User: The target is a bacterial GIY-YIG domain-containing protein.

Target sequence: MHFAYMVRCSDNSLYSGYTKGNGPEKRIEMHNRGIGSKYTRARLPVKLVYFEKFQSKSEAMKREYAFKKLNKKQKEKLVKEFGME

Starting antibody Fv, numbered sequentially along each chain: VH: EVQLVESGGGVVQPGRSLRLSCAASGFKFRVYAMHWVRQAPGKGPEWVAVILGLTGKTHSADSVKGRFTISRDNSFNTLYLQMNSLGPEDTAVYYCARSSIRGTQDISNNGMGFWGQGTLVTVSS VL: QSVLTQPPSVSGAPGQRVTISCTGSSSNIGAGYEVHWYQQLPGRAPKLLIFDDDKRHSGVPDRFSGSKSGTSASLAITGLQTEDEAYYYCQSWDNSLKGNVFGGGTKVTVL

A model of the two together, with the target as the first chain:
């Protein structure tokens, strides 16, 4: 399975990523261990607040790229409507 | 607690229409894929249709394509199945079902984690 | 008839292990699509047991387990109990039919 996701960082920023697996949770654990990305390593702890599941890697990566084009207001709307926070 | 309650079943003549409803509660309806699944007397389940949570994308089985339309109203947490041109082969208990996880964007490969108790549709002359 | 083939019945004594096969094809399980398993008691709706091949749904005892290999899947019930007497269905996606498909069902009888 493939996931496009967003995490809430300690500075209240949102970080978007892509991961493959049985869920995004293992990737979030990697972030919180400081082995996820340079951005999140400086902003621990992080919390999963949004995700979308895809059958295809290409569709998940396309969606993750689209998240990076969104402004904060647009990302916050997606997170709020998803209701994980 | 997750609850799904189907309604709108009944006895109808061939060629008629019915609209089924499924009232959902106990979860954030908007973000889950929803399904209709039917089971004819003495038979196994047959998948009918899916509607995705976030995008509202739909897909139906070939046996009902063009006759049945799945839809949802996220404001009232309600799933619908519009059934047109009913025939005897459509006689079944119709179940509303929710996907196991939120946020799926594929119409394929869904586990159905929660089911209602069903509503009986009988198509009889 | 069923795209996914299951034995019509299996039986075992209390405490024993039973397995239920689910045989598909290259258009479904063999294409890598996940398998889900449901229990159905008489007069009741199906209940999800196993999803995504081997993940237990919330509240399902660990004596239920699933596996998948090639074009086939299997549900195992260990420590068989009288309340396990039910119908069991596998389900996957079929790429030729472009739809979710269920097996024909297996009656588990506890002796």
């Amino acid at each position: 399975m493939h996931f496009a996701y967003m995490v809430r960082c300690s500075d209240n920023s949102l970080y978007s990523g892509y991961t493959k697996g049985n869920g995004p949770e293992k990737r979030i654990e990697m972030h919180n261990r400081g082995i996820g990305s340079k951005y999140t390593r400086a902003r621990l702890p992080v919390k999963l607040v949004y995700f979308e599941k895809f059958q295809s890697k290409s569709e998940a990566m396309k969606r993750e790229y689209a998240f990076k084009k969104l402004n904060k207001k647009q990302k916050e709307k997606l997170v709020k409507e998803f209701g994980m926070e | 607690e997750v609850q799904l309650v189907e309604s709108g079943g009944g006895v109808v003549q061939p060629g008629r229409s019915l609209r089924l409803s499924c009232a959902a509660s106990g979860f954030k309806f908007r973000v889950y894929a929803m399904h209709w699944v039917r089971q004819a007397p003495g038979k196994g389940p047959e998948w009918v249709a899916v509607i995705l949570g976030l995008t509202g994308k739909t897909h139906s089985a070939d046996s009902v394509k063009g006759r049945f339309t799945i839809s949802r109203d996220n404001s009232f947490n309600t799933l619908y199945l519009q059934m047109n041109s009913l025939g005897p082969e459509d006689t079944a208990v119709y179940y509303c079902a929710r996907s196991s996880i939120r946020g799926t964007q594929d119409i394929s490969n869904n586990g159905m984690g929660f089911w209602g108790q069903g509503t009986l549709v009988t198509v009889s002359s | 008839q069923s795209v996914l083939t299951q034995p019509p019945s299996v039986s075992g004594a209390p405490g024993q292990r039973v397995t239920i096969s689910c045989t598909g094809s290259s258009s479904n399980i063999g294409a890598g699509y996940e398998v889900h398993w449901y229990q159905q008691l008489p007069g009741r709706a199906p209940k999800l047991l196993i999803f995504d091949d081997d993940k237990r749904h919330s509240g399902v005892p660990d004596r239920f387990s699933g596996s998948k290999s090639g074009t086939s899947a299997s549900l195992a019930i260990t420590g068989l109990q009288t309340e396990d007497e039910a119908y069991y269905y596998c389900q996957s996606w079929d790429n030729s039919l472009k739809g979710n498909v269920f097996g024909g069902g297996t009656k588990v009888t506890v002796l």

Reply: All the structures and outcomes here are computed, and none is measured.

User: What does heavy D106T + light Y33L do?

Reply: It ranks worse, so the starting design remains the parent. There, heavy D106 in CDR-H3 rests against target F54 and Q55 and hydrogen-bonds to the Q55 backbone, while light Y33 in CDR-L1 grazes Q55. The mutant has no reliable pose, so disruption around Q55 is only a guess.

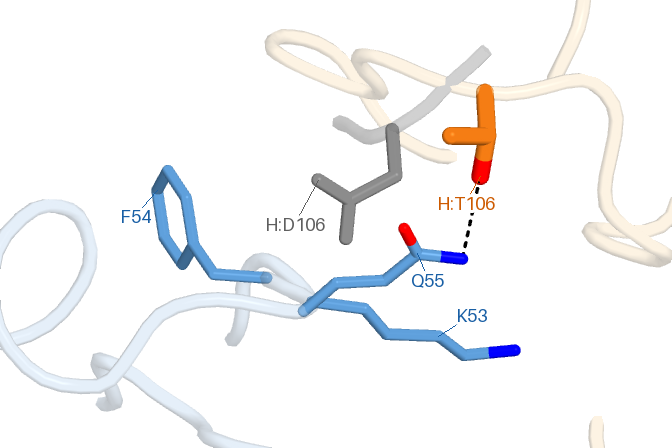
Heavy D106T near target K53, F54 and Q55, with the old side chain gray, the new one orange and target residues blue. Dashes in these pictures mark polar contacts in a single prediction; the description keeps to bonds found in a majority of the models.

User: And heavy R102H + D106M?

Reply: This design ranks far worse and cannot be placed with confidence. In the parent, heavy R102 in CDR-H3 lies against target F51 and F82 and hydrogen-bonds to the F82 backbone. Histidine may lack the reach for that, but methionine also removes the carboxylate at heavy 106, so either could be responsible.

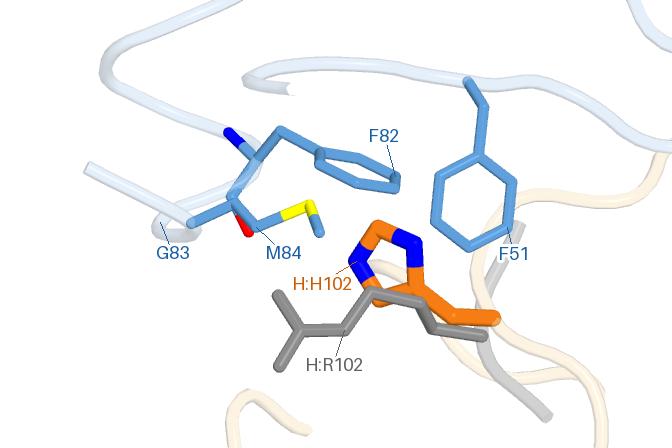
Heavy R102H, overlaid on the parent's pose, near target F51, F82, G83 and M84.

User: How does light E34L + G99A fare?

Reply: It is predicted to be advantageous and becomes the parent. Light E34 in CDR-L1 only brushes target M1 and Q55, whereas leucine settles against M1, plausibly a better partner for that nonpolar side chain. Light 99 in CDR-L3 has no lasting contact either way. Heavy Q105 gains a hydrogen bond to target E52, while heavy D106 loses its F54 contact and its bond to the Q55 backbone.

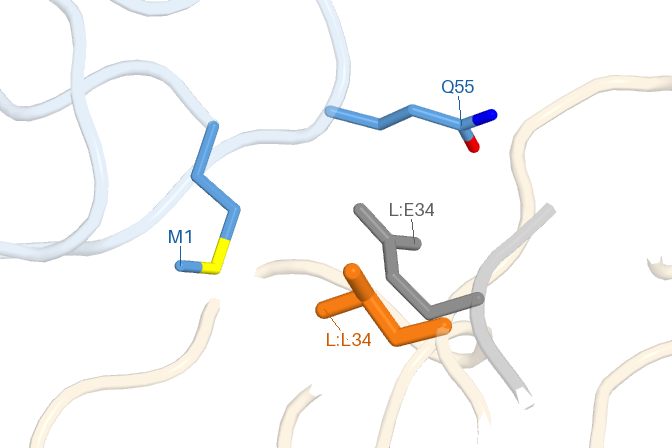
Light E34L beside target M1 and Q55.

User: What about heavy K28R + V31D in CDR-H1?

Reply: The pair is predicted to be severely damaging, with no dependable pose. In the parent, heavy K28 touches target G83 and heavy V31 meets F82. Arginine keeps the positive charge, so I suspect the aspartate more, since it sets a negative charge against an aromatic ring.

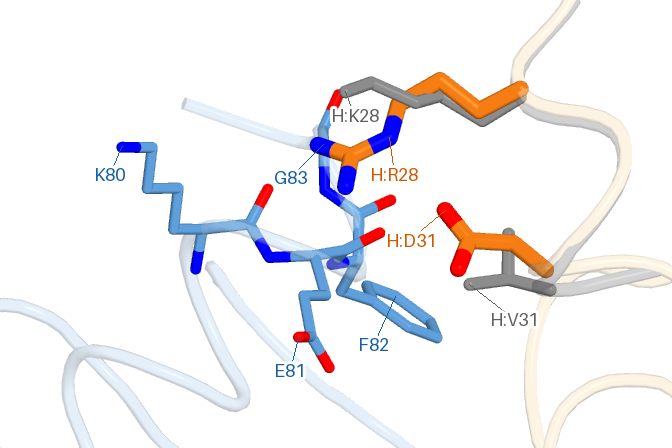
Heavy K28R + V31D, overlaid on the parent's pose, near target K80, E81, F82 and G83.

User: What happens with heavy T104K + N109S?

Reply: The design ranks far worse, and its placement is uncertain. Both CDR-H3 residues are peripheral in the parent: T104 skims target K53, and N109 skims K53 and Q55. Repulsion between the new lysine and K53 is possible, though such faint contacts explain little.

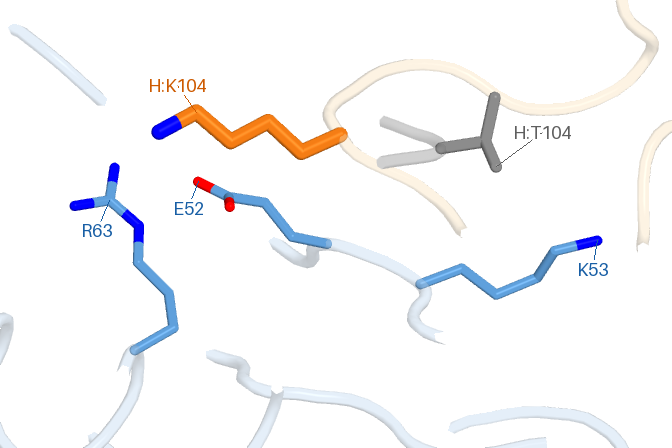
Heavy T104K, overlaid on the parent's pose, near target E52, K53 and R63.

User: And light L34V + D52T?

Reply: These mutations are predicted to be strongly damaging. Light L34 and light D52, in CDR-L2, both lean on target M1 in the parent, and the mutant yields no trustworthy pose. Valine shortens one side chain and threonine removes the other's charge, and either might unsettle this patch.

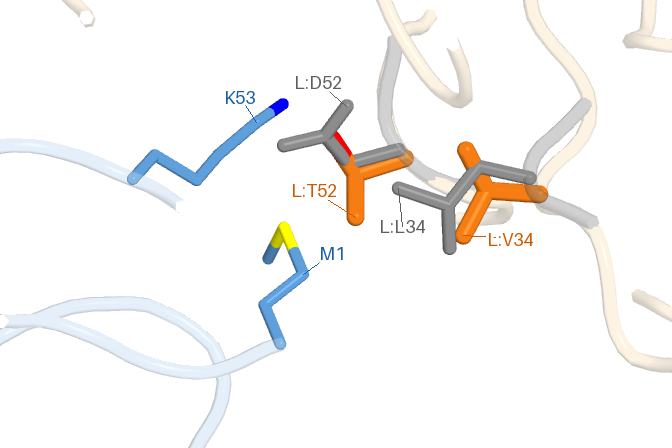
Light L34V + D52T, overlaid on the parent's pose, near target M1 and K53.

User: What comes of heavy T104V + M112L?

Reply: It ranks better and is the new parent. Valine at heavy 104 grazes target K53 just as threonine does, and heavy 112, also in CDR-H3, stays out of steady contact. Several interactions disappear: heavy I101 with target K53, light K55 with target N22, and the hydrogen bond from heavy Q105 to target E52. The contacts do not explain the gain.

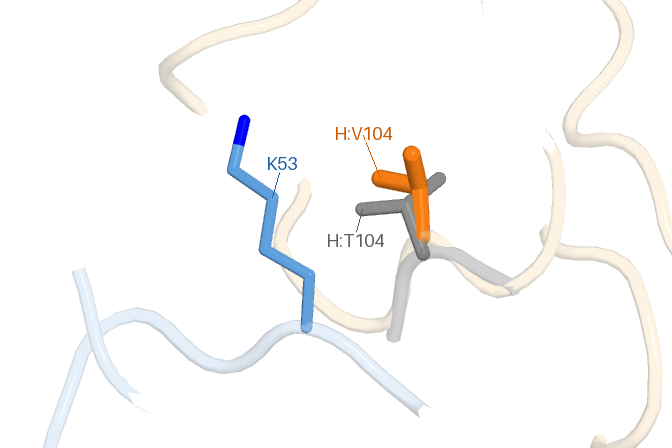
Heavy T104V beside target K53.

User: How about heavy D106S + light G32D?

Reply: This one ranks worse. Heavy D106 sits against target F54 and Q55, but the smaller serine only brushes them and K53, which may be the cost. Light 32 in CDR-L1 holds no contact before or after. The design falls behind even though heavy K28 picks up target E81 and F82, and light D52 forms a salt bridge with target K53.

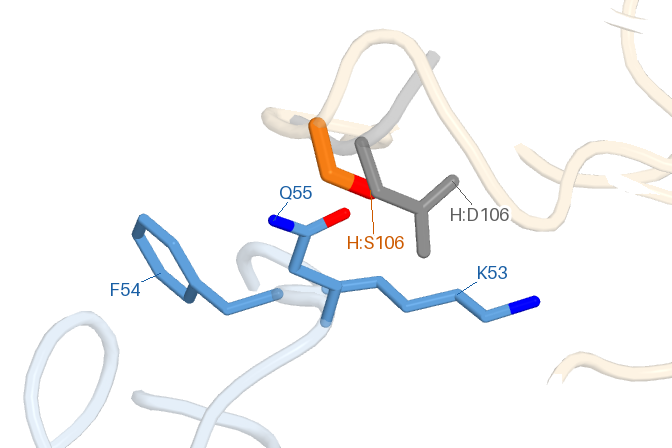
Heavy D106S near target K53, F54 and Q55.

User: What does heavy I107F + light A31G do?

Reply: The pair is predicted to be advantageous and is carried forward. Neither position, in CDR-H3 and CDR-L1 respectively, steadily touches the target before or after, so any effect is probably indirect, perhaps through loop shape. Light Y33 now rests on target Q55 and light D52 makes a salt bridge with target K53, while heavy S108 gives up a hydrogen bond to Q55.

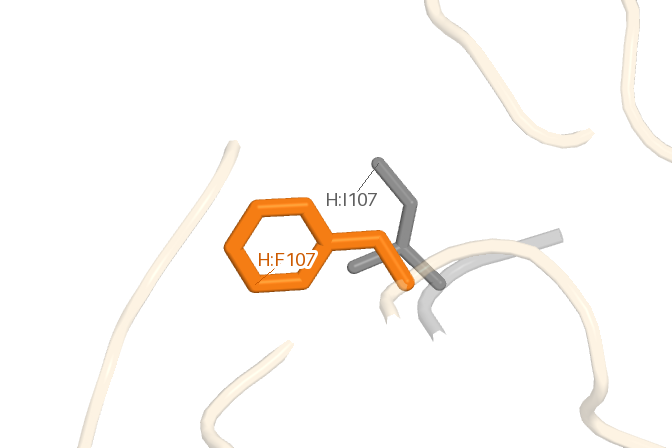
Heavy I107F, with no target residue close enough to be drawn.

User: And heavy G103W + Q105K?

Reply: It ranks far worse, with no convincing pose. In the parent, both CDR-H3 residues form backbone-to-backbone hydrogen bonds with K53 in a target strand, and Q105 also lies along target E52 and F54. Such pairing needs a close approach, which tryptophan in place of glycine could obstruct, though the lysine may also contribute.

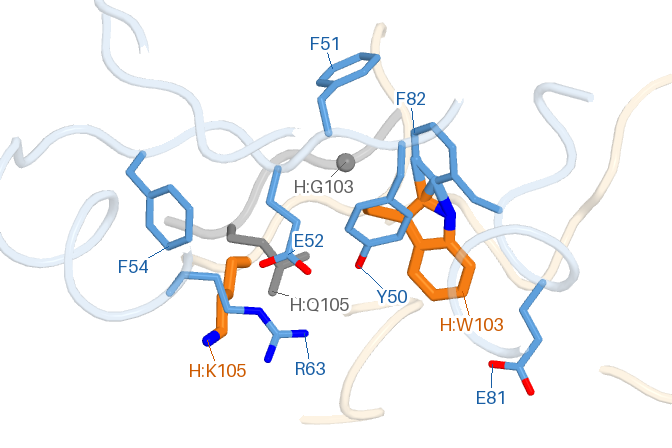
Heavy G103W + Q105K near target Y50, F51, E52, F54, R63, E81 and F82.

User: What about heavy Q105E + light Y33S?

Reply: The predicted damage is large. Glutamate keeps glutamine's contacts with target E52 and F54 and the backbone bond to K53, but puts a negative charge beside acidic E52. Serine at light 33 loses the tyrosine's contact with target Q55. Either could account for the drop.

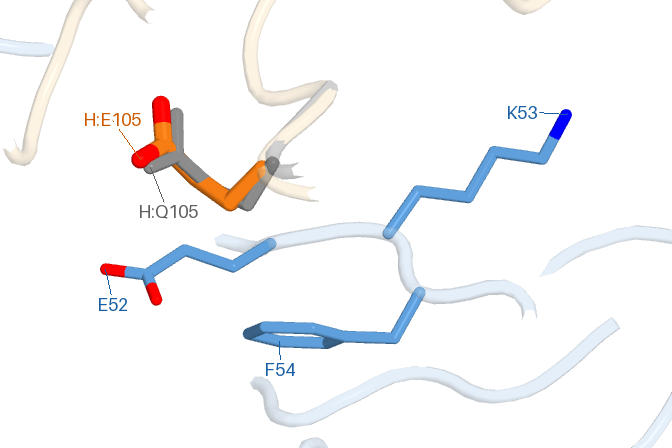
Heavy Q105E beside target E52, K53 and F54.

User: How does heavy Q105M + D106S do?

Reply: It also ranks far worse. Methionine keeps the backbone bond to target K53 and lies against E52, K53 and F54, and heavy N109 gains contact with target M1. Serine, however, only skims target K53 and Q55, whereas heavy D106 contacts F54 and Q55 and bonds to the Q55 backbone. That loss may matter, as may removing glutamine's amide.

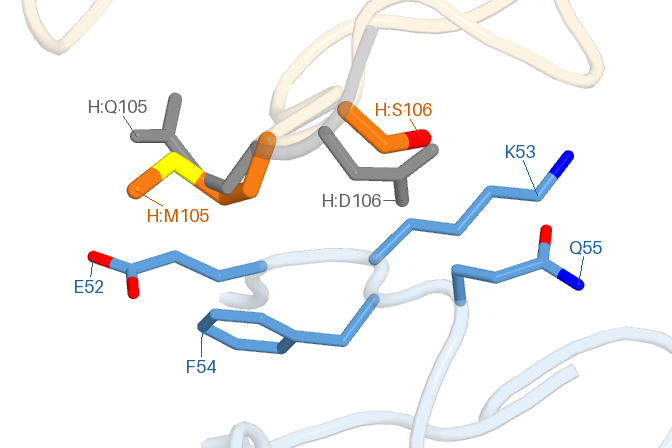
Heavy Q105M + D106S near target E52, K53, F54 and Q55.

User: What happens with heavy R30S + L54I?

Reply: The design ranks better and takes over as the parent. Heavy 30 in CDR-H1 grazes target E81 as either residue, and isoleucine at heavy 54 in CDR-H2 keeps leucine's contacts with target E52 and F82. Heavy N109 newly meets target M1. The differently branched side chain may fit F82 better, but the contacts offer no clear explanation.

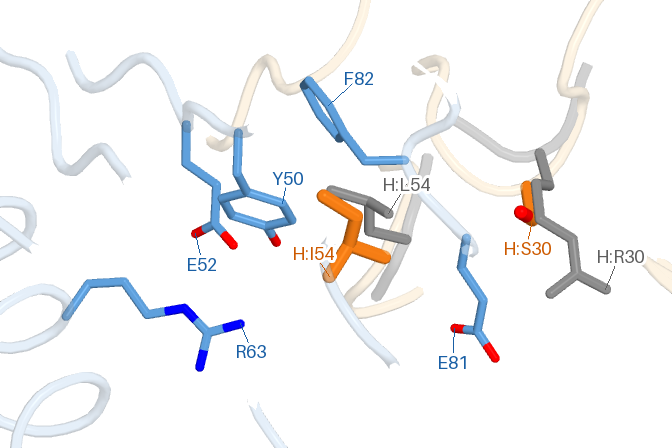
Heavy R30S + L54I near target Y50, E52, R63, E81 and F82.

User: And heavy R102I + light L34I?

Reply: This is predicted to be highly damaging. Isoleucine at heavy 102 touches target F51 and F82 but cannot make arginine's hydrogen bonds to the F82 and G83 backbone, a likely cost. Light I34 keeps target M1 and adds Q55. Elsewhere, heavy K28 shifts from target G83 to E81, heavy I54 trades target E52 for Y50, and heavy N109 loses a hydrogen bond to target Q55.

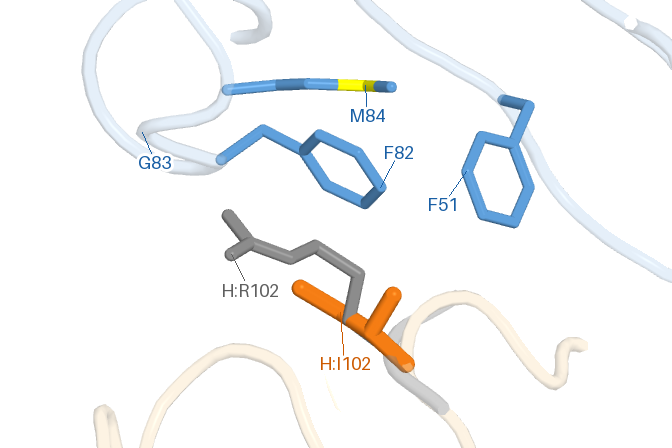
Heavy R102I near target F51, F82, G83 and M84.

User: What about heavy I54Q + R102W?

Reply: It ranks far worse, and the pose is unreliable. Both parent residues press on target F82. Glutamine makes heavy 54 polar, and tryptophan probably cannot reproduce arginine's bonds to the target F82 and G83 backbone, so both changes are suspect.

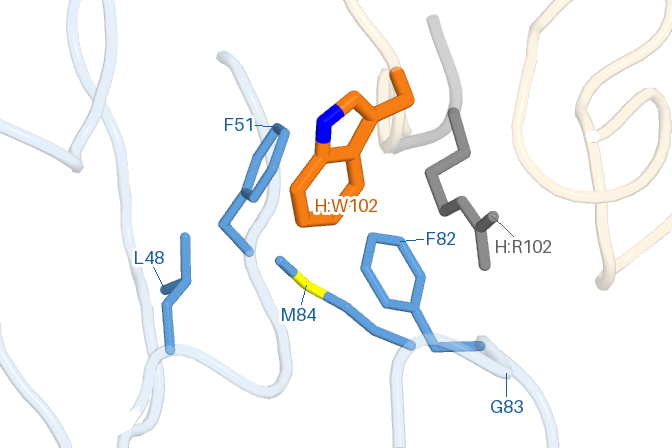
Heavy R102W near target L48, F51, F82, G83 and M84.

User: Which design is best overall?

Reply: The one combining heavy R30S + L54I + T104V + I107F + M112L with light A31G + E34L + G99A. It ranks far better than the start and has a confidently predicted interface.

Its sequence: VH: EVQLVESGGGVVQPGRSLRLSCAASGFKFSVYAMHWVRQAPGKGPEWVAVILGITGKTHSADSVKGRFTISRDNSFNTLYLQMNSLGPEDTAVYYCARSSIRGVQDFSNNGLGFWGQGTLVTVSS VL: QSVLTQPPSVSGAPGQRVTISCTGSSSNIGGGYLVHWYQQLPGRAPKLLIFDDDKRHSGVPDRFSGSKSGTSASLAITGLQTEDEAYYYCQSWDNSLKANVFGGGTKVTVL

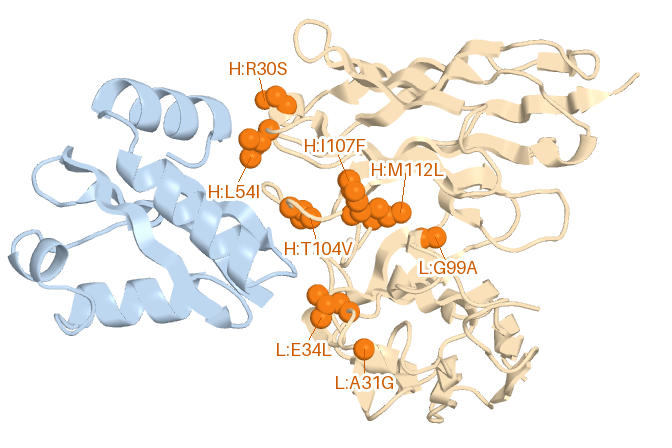
The final complex, with the target pale blue, the binder pale orange and side chains that differ from the start as orange spheres.

User: What does this target want from a binder?

Reply: The predictions favor a CDR-H3 that pairs with the backbone of target K53 through a compact heavy G103 and a neutral, polar heavy Q105, with heavy D106 and N109 hydrogen-bonding to target Q55. Around target F82, they favor nonpolar heavy V31 and I54, plus the long heavy R102 to bond with the F82 and G83 backbone. On the light chain, they favor leucine at 34 against target M1, aromatic Y33 against target Q55, and acidic D52 opposite target K53.

They disfavor replacing heavy R102, Q105 or D106, adding bulk at heavy 103 or positive charge at heavy 104, and putting polar side chains at heavy 31 or 54. The gains come from positions at the edge of the interface or away from it, and from nonpolar choices beside target M1 and F82. Since every design changes a pair of residues, each single-position preference remains an inference.